Designing a minibinder against a probable chorismate pyruvate-lyase

A tryptophan stands out on the surface considered here, a large aromatic side chain on a strand, with a tyrosine and an arginine nearby. It belongs to our target, a probable chorismate pyruvate-lyase from Alteromonadales, and the binder is a minibinder of 69 residues. All structures here are computed, and the effect of each mutation is inferred from the predicted complex, not measured.

Target sequence: MAQTAHLNPKLHEWLFDKSSLTARLSEDTTRFQVQVLREGIAKLAPHEQSFFATDTNMHSREVILICDGVPQVYARTLIPEETLAYADHQLAKLGATSLGAVLFQSPEMTRSDIEATYFNPDSALHTLSQQLGQPTQKRLWARRSIFKLATHPLMVAEYFLPAATAYK

Starting binder: MPFFWLSRKQAKVFDLLERVAEEVLRKRGLDESEIDEYFDLFFDVLYRRGLSGGQDEEELRRFVEDFLQ

The predicted pose of the binder on its target:
């Protein structure tokens, strides 16, 4: 039988925290690692099409955020080609080393309200979690938001894996 | 599978509804599996009605009780 993972106050706080999730996770971590799962051209999912022009090429990057050897977050970033070009220009201009640094250090950055969702067992997220050694029958939660560098949008979605601190 | 993206306020209603549904349905003798199924249905109905995120516990309790009649 599936057990529900209740949306308790702690989980709620993690889901809707507007600060950098990467920075927050790394703050309490001795060894913070990012593992790239996939990167390249991607197609928009139906629910993503309302945020972006339908015929633009999308770049995606999918990573696992690992804290002291424990995978905590699967993150998917969707970047239109035009946004990527602008972000690359900003990286060079600002001397930044990553997109995250550009987003959270740029005075031009804005972020939409965070939205959350959940996944019942047998989801693709549960399959990934099992592959990472974290099988579960509880609901798993994710969040997304639209960032804009000036007028250039991108979407970041962060999926809390079963071992995430947000669930403890 | 319905795909829901919840604002901060809607997520609070999700949590309240889950607690209310568990309380009401457990008193009616339903087990965890049955409660999960009803909760998914309750939330789907509320979401499709235009979930504002302003619903309080009393409104949600009335909704659950009316649904079960």
């Amino acid at each position: 039988m599936a057990q529900t993972a209740h949306l308790n106050p702690k989980l709620h706080e993690w889901l809707f925290d507007k600060s950098s999730l990467t920075a927050r996770l790394s703050e309490d971590t001795t060894r913070f690692q990012v593992q790239v799962l996939r990167e390249g051209i991607a197609k928009l999912a139906p629910h993503e099409q309302s945020f972006f022009a339908t015929d633009t090429n999308m770049h995606s990057r999918e990573v696992i955020l690992i804290c002291d050897g424990v995978p905590q977050v699967y993150a998917r970033t969707l970047i239109p080609e035009e946004t990527l070009a602008y972000a690359d220009h900003q990286l060079a201009k600002l001397g930044a080393t990553s997109l995250g640094a550009v987003l959270f250090q740029s005075p031009e950055m804005t972020r939409s309200d965070i939205e959350a969702t959940y996944f019942n067992p047998d989801s693709a997220l549960h399959t990934l979690s099992q592959q990472l050694g974290q099988p579960t029958q509880k609901r798993l939660w994710a969040r997304r938001s639209i960032f804009k560098l000036a007028t250039h949008p991108l979407m970041v979605a962060e999926y809390f894996l079963p071992a995430a601190t947000a669930y403890k | 599978m319905p795909f829901f993206w919840l604002s901060r306020k809607q997520a609070k209603v999700f949590d309240l509804l889950e607690r209310v549904a568990e309380e009401v349905l457990r008193k009616r003798g339903l087990d965890e599996s049955e409660i999960d199924e009803y909760f998914d249905l309750f939330f789907d109905v509320l979401y499709r009605r235009g979930l504002s995120g302003g619903q309080d516990e009393e409104e949600l309790r009335r909704f659950v009780e009316d649904f079960l009649q």

That tryptophan is the target's Trp141. In the starting model, Phe14 in the binder's first helix rests against it and against the target's Tyr118 and Arg139. The same helix meets the target's His6, Leu7, His12 and Phe16, while the binder's N-terminal loop runs along the target strand from Glu115 to Tyr118. Each variant is made from, and compared with, the best design so far, which we call the template. Mutations are always in the binder.

Variant 1. Serine 33 to tyrosine, in the second helix, leaves the ranking about the same. Neither side chain keeps a steady contact with the target. A hydrogen bond appears between the binder's Asp40 and the target's Asn120, without evident benefit, and the starting design remains the template.

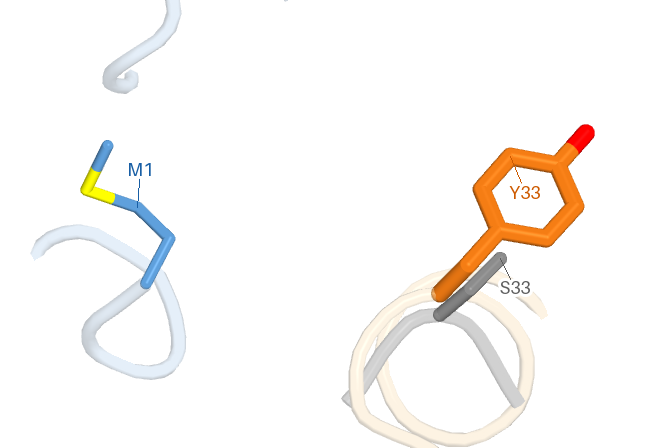
Serine 33 to tyrosine with the target's Met1, showing, as in all close-ups, the old side chain in gray, the new one in orange and target residues in blue. Each close-up shows one of several predicted models, with close polar atoms joined by dashes; only those that persist from model to model count as bonds in the text.

Variant 2. Arginine 8 to alanine, in the first helix, is predicted to boost binding. The arginine lies against the target's His12 and Phe16. Alanine keeps the Phe16 contact, and its backbone forms a hydrogen bond to His12. A plausible reading is that removing a long, flexible side chain lets the helix settle against these rings. This variant becomes the template.

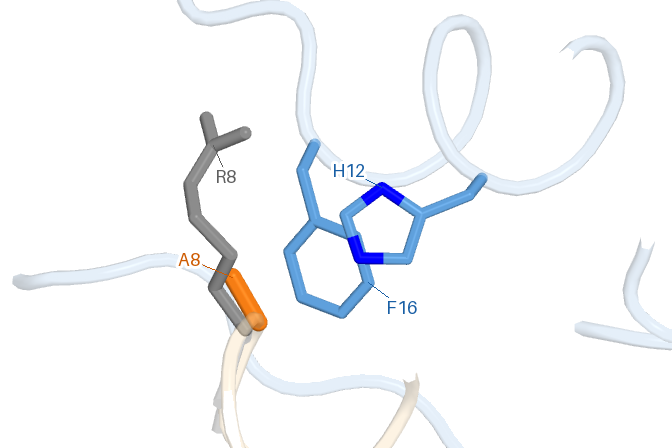
Arginine 8 to alanine, with the target's His12 and Phe16.

Variant 3. Phenylalanine 14 to tyrosine has no clear effect on predicted affinity. The ring still touches the target's Leu7, Tyr118 and Trp141, and the tyrosine now hydrogen-bonds to the target's Arg139. Meanwhile the binder's Glu18 loses its salt bridge to that arginine, so one polar interaction may simply replace another. Phe14 stays.

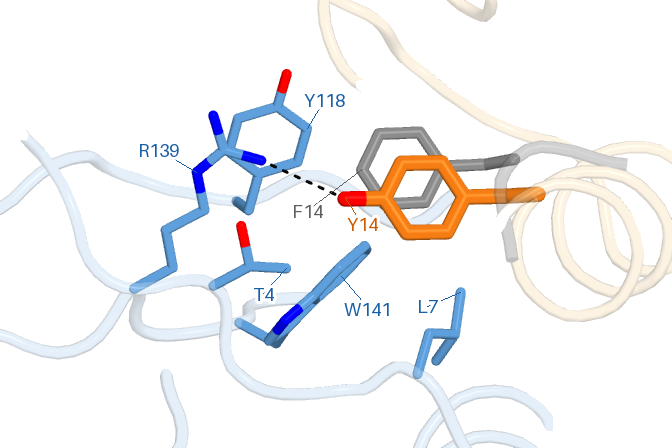
Phenylalanine 14 to tyrosine, with the target's Thr4, Leu7, Tyr118, Arg139 and Trp141.

Variant 4. With tryptophan 5 to serine, in the N-terminal loop, predicted affinity decreases sharply. The tryptophan spreads over the target's Glu115, Ala116, Thr117, Arg143 and Arg144, whereas serine reaches only Glu115. A broad ring can cover the nonpolar stems of charged side chains, and losing that cover probably explains the fall. New packing between the binder's Leu6 and the target's Ala116 does not compensate, and Trp5 is retained.

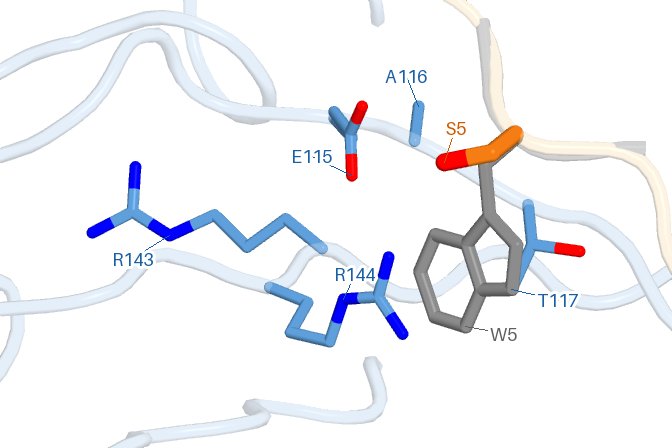
Tryptophan 5 to serine, with the target's Glu115, Ala116, Thr117, Arg143 and Arg144.

Variant 5. Leucine 6 to alanine together with phenylalanine 14 to leucine ranks lower. Position 6 keeps its backbone hydrogen bond to the backbone of the target's Ala116. Leu14, however, only grazes the target's Trp141 and gives up Leu7, Tyr118 and Arg139. The binder's Glu18 also loses its hydrogen bond to the target's His6, although the binder gains contacts with Thr117 and Tyr118 elsewhere. The missing ring is a reasonable suspect, but the two mutations cannot be separated here, and neither is kept.

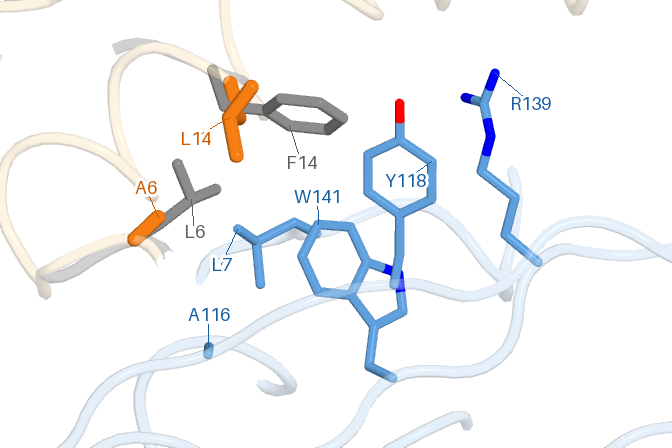
Leucine 6 to alanine and phenylalanine 14 to leucine, with the target's Leu7, Ala116, Tyr118, Arg139 and Trp141.

Variant 6. Glutamate 18 to aspartate, in the first helix, ranks level with the template. The shorter acid no longer packs against the target's His6, but it keeps the hydrogen bond to it and the salt bridge to the target's Arg139. Either length appears to serve, and Glu18 stays.

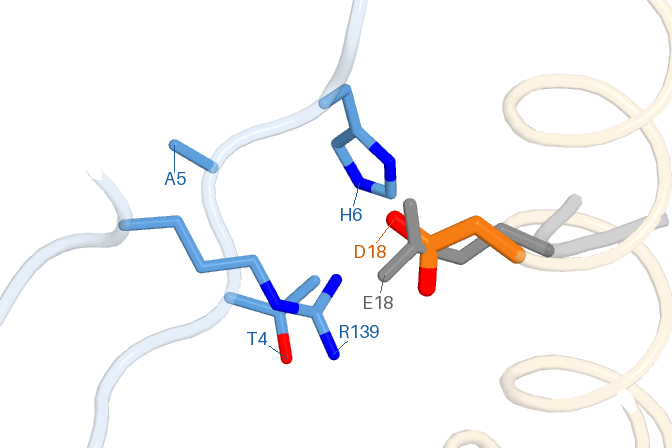
Glutamate 18 to aspartate, with the target's Thr4, Ala5, His6 and Arg139.

Variant 7. For phenylalanine 4 to histidine, in the N-terminal loop, predicted affinity increases. Both residues hydrogen-bond through their backbone to the target's Thr117. Histidine also rests on the target's Tyr118, a contact that phenylalanine makes in the starting model but not in the current template. The binder's Asp40 gains a hydrogen bond to the target's Asn120 as well, though that bond brings no benefit in variant 1. A smaller, more polar ring may simply sit better beside the tyrosine. His4 joins Ala8 in the template.

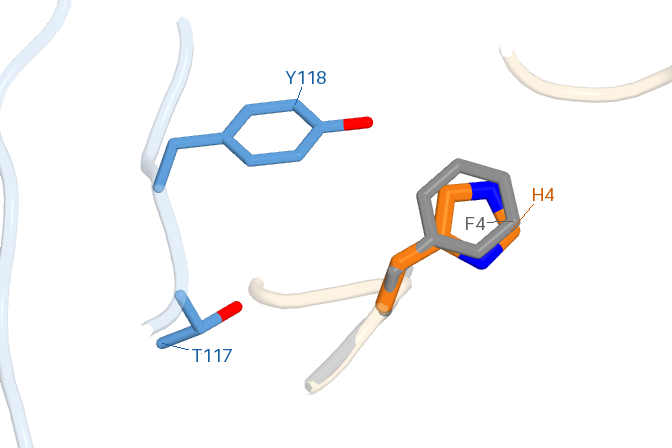
Phenylalanine 4 to histidine, with the target's Thr117 and Tyr118.

Variant 8. Glutamate 18 to alanine is predicted to diminish binding. Alanine touches the target's Ala5 and His6 but cannot form the salt bridge to Arg139. The binder's Phe14 also loses touch with Arg139, and its Leu6 with the target's Trp141, while its Phe3 gains contact with Tyr118. Since aspartate is tolerated and alanine is not, the negative charge seems to be what matters. The template keeps Glu18.

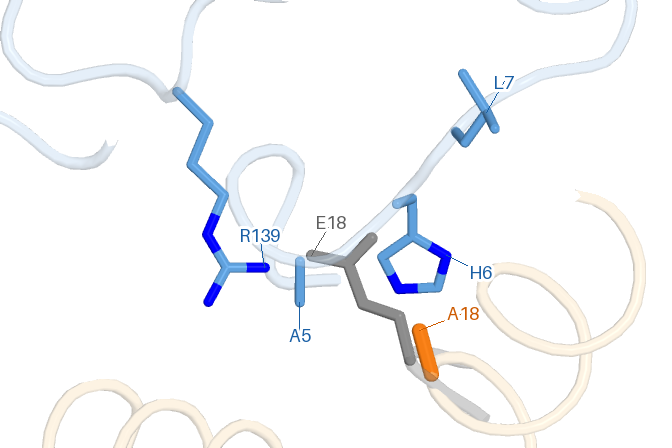
Glutamate 18 to alanine, with the target's Ala5, His6, Leu7 and Arg139.

Variant 9. Glutamate 57 to aspartate, in the third helix, ranks lower and is dropped. Neither residue has a lasting contact with the target, although the hydrogen bond from the binder's Asp40 to the target's Asn120 disappears. Aspartate generally suits helices less well than glutamate, but the contacts offer no firm explanation.

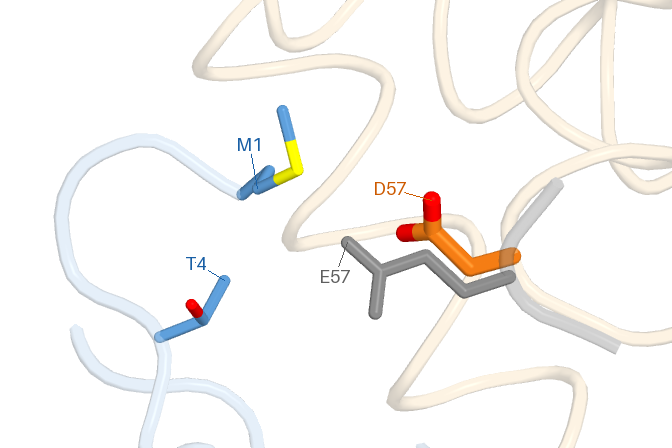
Glutamate 57 to aspartate, with the target's Met1 and Thr4.

Variant 10. Tryptophan 5 to phenylalanine leaves predicted affinity essentially unchanged. The smaller ring keeps the target's Glu115, Thr117 and Arg144 and trades Ala116 for His47, while the binder's Leu6 gains contact with the target's Tyr118. Set beside the serine of variant 4, this suggests a need for a large ring rather than for tryptophan specifically. Trp5 remains.

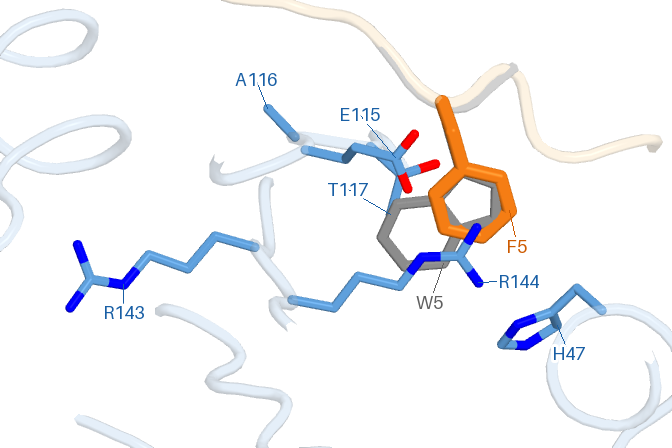
Tryptophan 5 to phenylalanine, with the target's His47, Glu115, Ala116, Thr117, Arg143 and Arg144.

Variant 11. Proline 2 to glutamine, near the tip of the N-terminal loop, makes little difference to the ranking. Proline only brushes the target's Tyr118, and glutamine finds no steady partner, so there is little to lose. The template is unchanged.

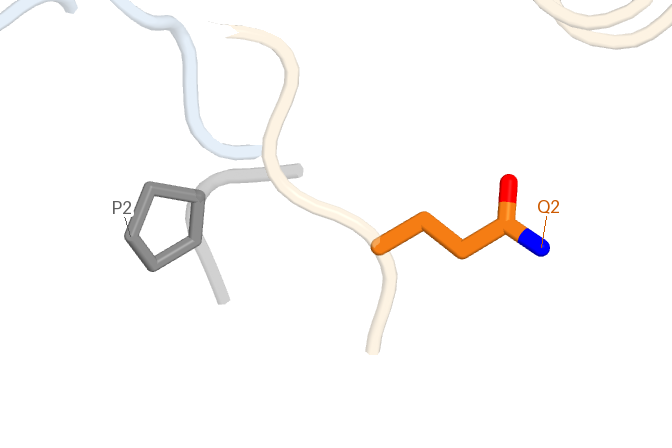
Proline 2 to glutamine, with the old binder laid onto the new pose and no target residue close enough to draw.

Variant 12. When phenylalanine 14 is changed to threonine, predicted affinity decreases. The ring's contacts with the target's Tyr118, Arg139 and Trp141 all vanish, and threonine makes no steady ones of its own. The binder's Phe3 gains backbone hydrogen bonds to the target's Thr117 and Tyr118 and packs against the latter, but this is not enough. With tyrosine tolerated, and the threonine and leucine variants both lower, we infer that this patch favors an aromatic ring. Phe14 is kept.

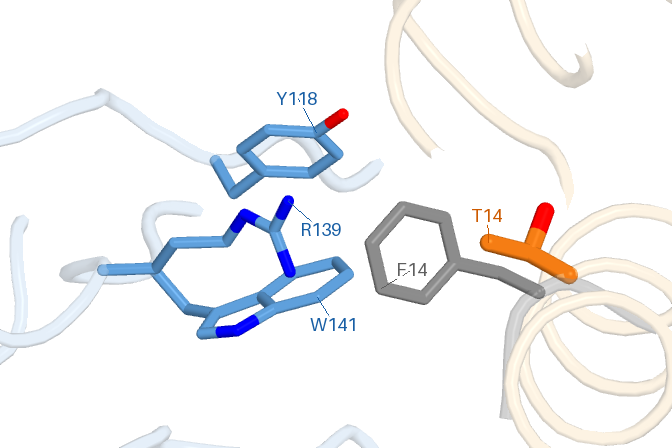
Phenylalanine 14 to threonine, with the target's Tyr118, Arg139 and Trp141.

Variant 13. Glutamine 55 to methionine, in the loop before the third helix, ranks below the template and is not adopted. Neither residue is in steady contact with the target, so the contacts leave this result unexplained.

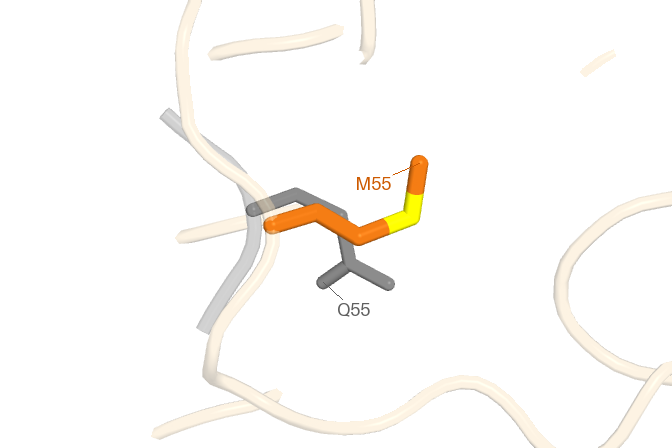
Glutamine 55 to methionine, with no target residue close enough to draw.

Variant 14. Proline 2 to methionine is neutral in the ranking. The faint contact with the target's Tyr118 goes, and the binder's His4 gains a hydrogen bond to that tyrosine. As with glutamine, position 2 appears to contribute little, and the proline stays.

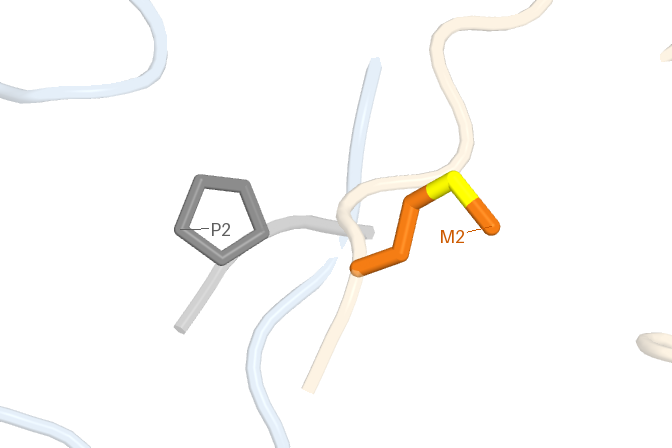
Proline 2 to methionine, with the old binder laid onto the new pose and no target residue close enough to draw.

Variant 15. Histidine 4 to leucine combined with aspartate 15 to asparagine ranks far lower. Leu4 keeps the backbone hydrogen bond to the target's Thr117 but loses the packing against Tyr118. In the first helix, Asp15 only skims the target's His6, Leu7 and Asn8, whereas Asn15 rests on Leu7. The binder's Leu6 also loses the target's Trp141, and its Asp40 the bond to Asn120. Losing the histidine ring may contribute, but the large drop belongs to the pair, and both are discarded.

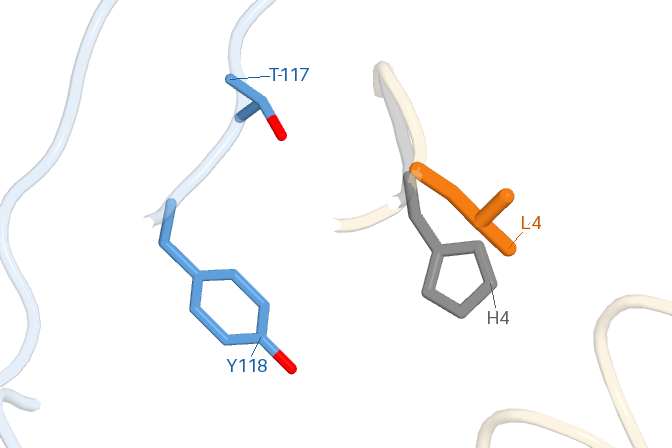
Histidine 4 to leucine, with the target's Thr117 and Tyr118.

Variant 16. Alanine 8 to aspartate with aspartate 40 to valine is predicted to diminish binding. Asp8 still touches the target's Phe16 and hydrogen-bonds to His12, now through its side chain. Val40, in the second helix, forfeits the hydrogen bond to the target's Asn120 and the salt bridge to Arg139, and merely grazes Tyr118. The binder's Leu6 and Phe14 lose Trp141 and Arg139 respectively, while its Phe3 gains contacts with Thr117 and Tyr118. Either the charge added beside Phe16 or the charge removed beside Arg139 could be responsible. Neither mutation is carried forward.

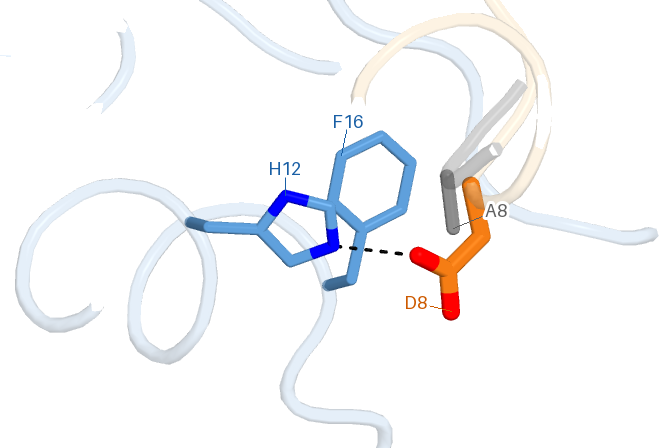
Alanine 8 to aspartate, with the target's His12 and Phe16.

Variant 17. Glutamate 58 to lysine, in the third helix, ranks about the same. The charge is reversed at a position with no steady target contact, and the only gain is packing of the binder's Phe3 against the target's Tyr118. The template stands.

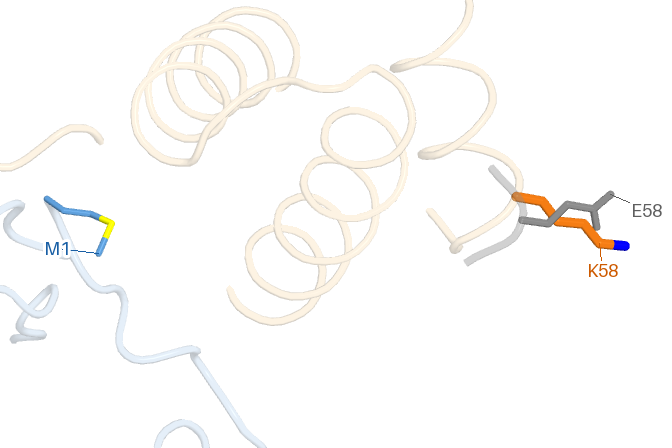
Glutamate 58 to lysine, with the target's Met1.

Variant 18. Histidine 4 to glutamine ranks lower. The backbone hydrogen bond to the target's Thr117 survives, but the packing against Tyr118 is lost. Glutamine is polar too, so polarity alone seems insufficient. Across the residues tried here, histidine's compact, polar ring appears to suit the tyrosine best, and it is retained.

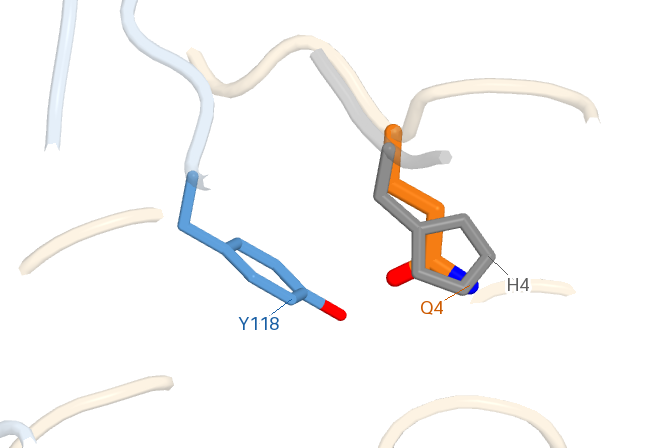
Histidine 4 to glutamine, with the target's Tyr118.

Variant 19. Phenylalanine 3 to proline together with aspartate 15 to alanine is predicted to boost binding. Phe3 hardly reaches the target's Thr117, whereas Pro3 sits against it. Ala15 replaces the aspartate's glancing contacts with packing against the target's Leu7, and the binder's Glu18 gains a hydrogen bond to the backbone of Leu7. Proline may stiffen the loop, and alanine suits both a helix and a nonpolar neighbor, but neither is tested alone. Both enter the template.

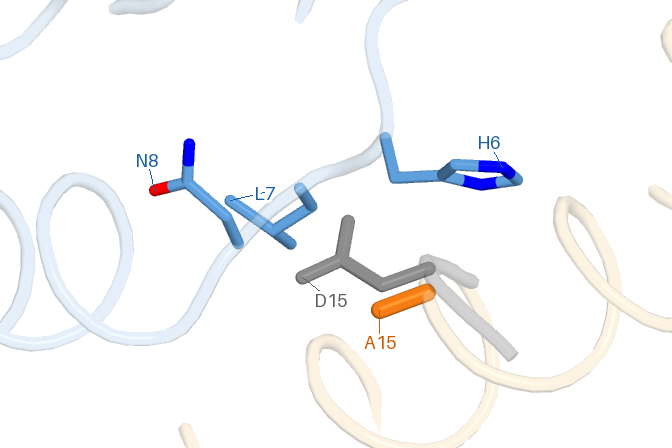
Aspartate 15 to alanine, with the target's His6, Leu7 and Asn8.

Variant 19 is the best design overall, carrying Pro3, His4, Ala8 and Ala15. It ranks far higher than the starting binder, and its interface is predicted with confidence.

Final binder: MPPHWLSAKQAKVFALLERVAEEVLRKRGLDESEIDEYFDLFFDVLYRRGLSGGQDEEELRRFVEDFLQ

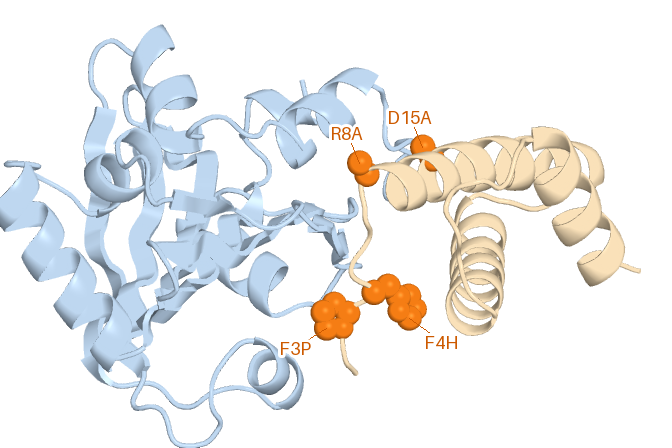
The whole final complex, with the target in pale blue, the binder in pale orange and the side chains that differ from the start as orange spheres.

What does this target want from a binder? The predictions favor an N-terminal loop held by backbone hydrogen bonds from binder positions 4 and 6 to the target's Thr117 and Ala116, with histidine at position 4 against Tyr118. They favor two aromatic anchors: tryptophan or phenylalanine at position 5, over the target's Glu115, Thr117 and Arg144, and phenylalanine or tyrosine at position 14, against Tyr118 and Trp141.

Around these anchors, the models prefer alanine at binder position 8, beside the target's His12 and Phe16, and an acid at position 18, facing Arg139. Asp40 also pairs with that arginine, though its contribution is not isolated, and Pro3 and Ala15 are supported only as a pair. The predictions argue against small side chains at either anchor, glutamine in place of His4, and removing the charge at position 18. Substitutions at binder positions 2, 33 and 58 make little difference, but those at 55 and 57 rank lower, so a position without target contacts is not automatically free to change.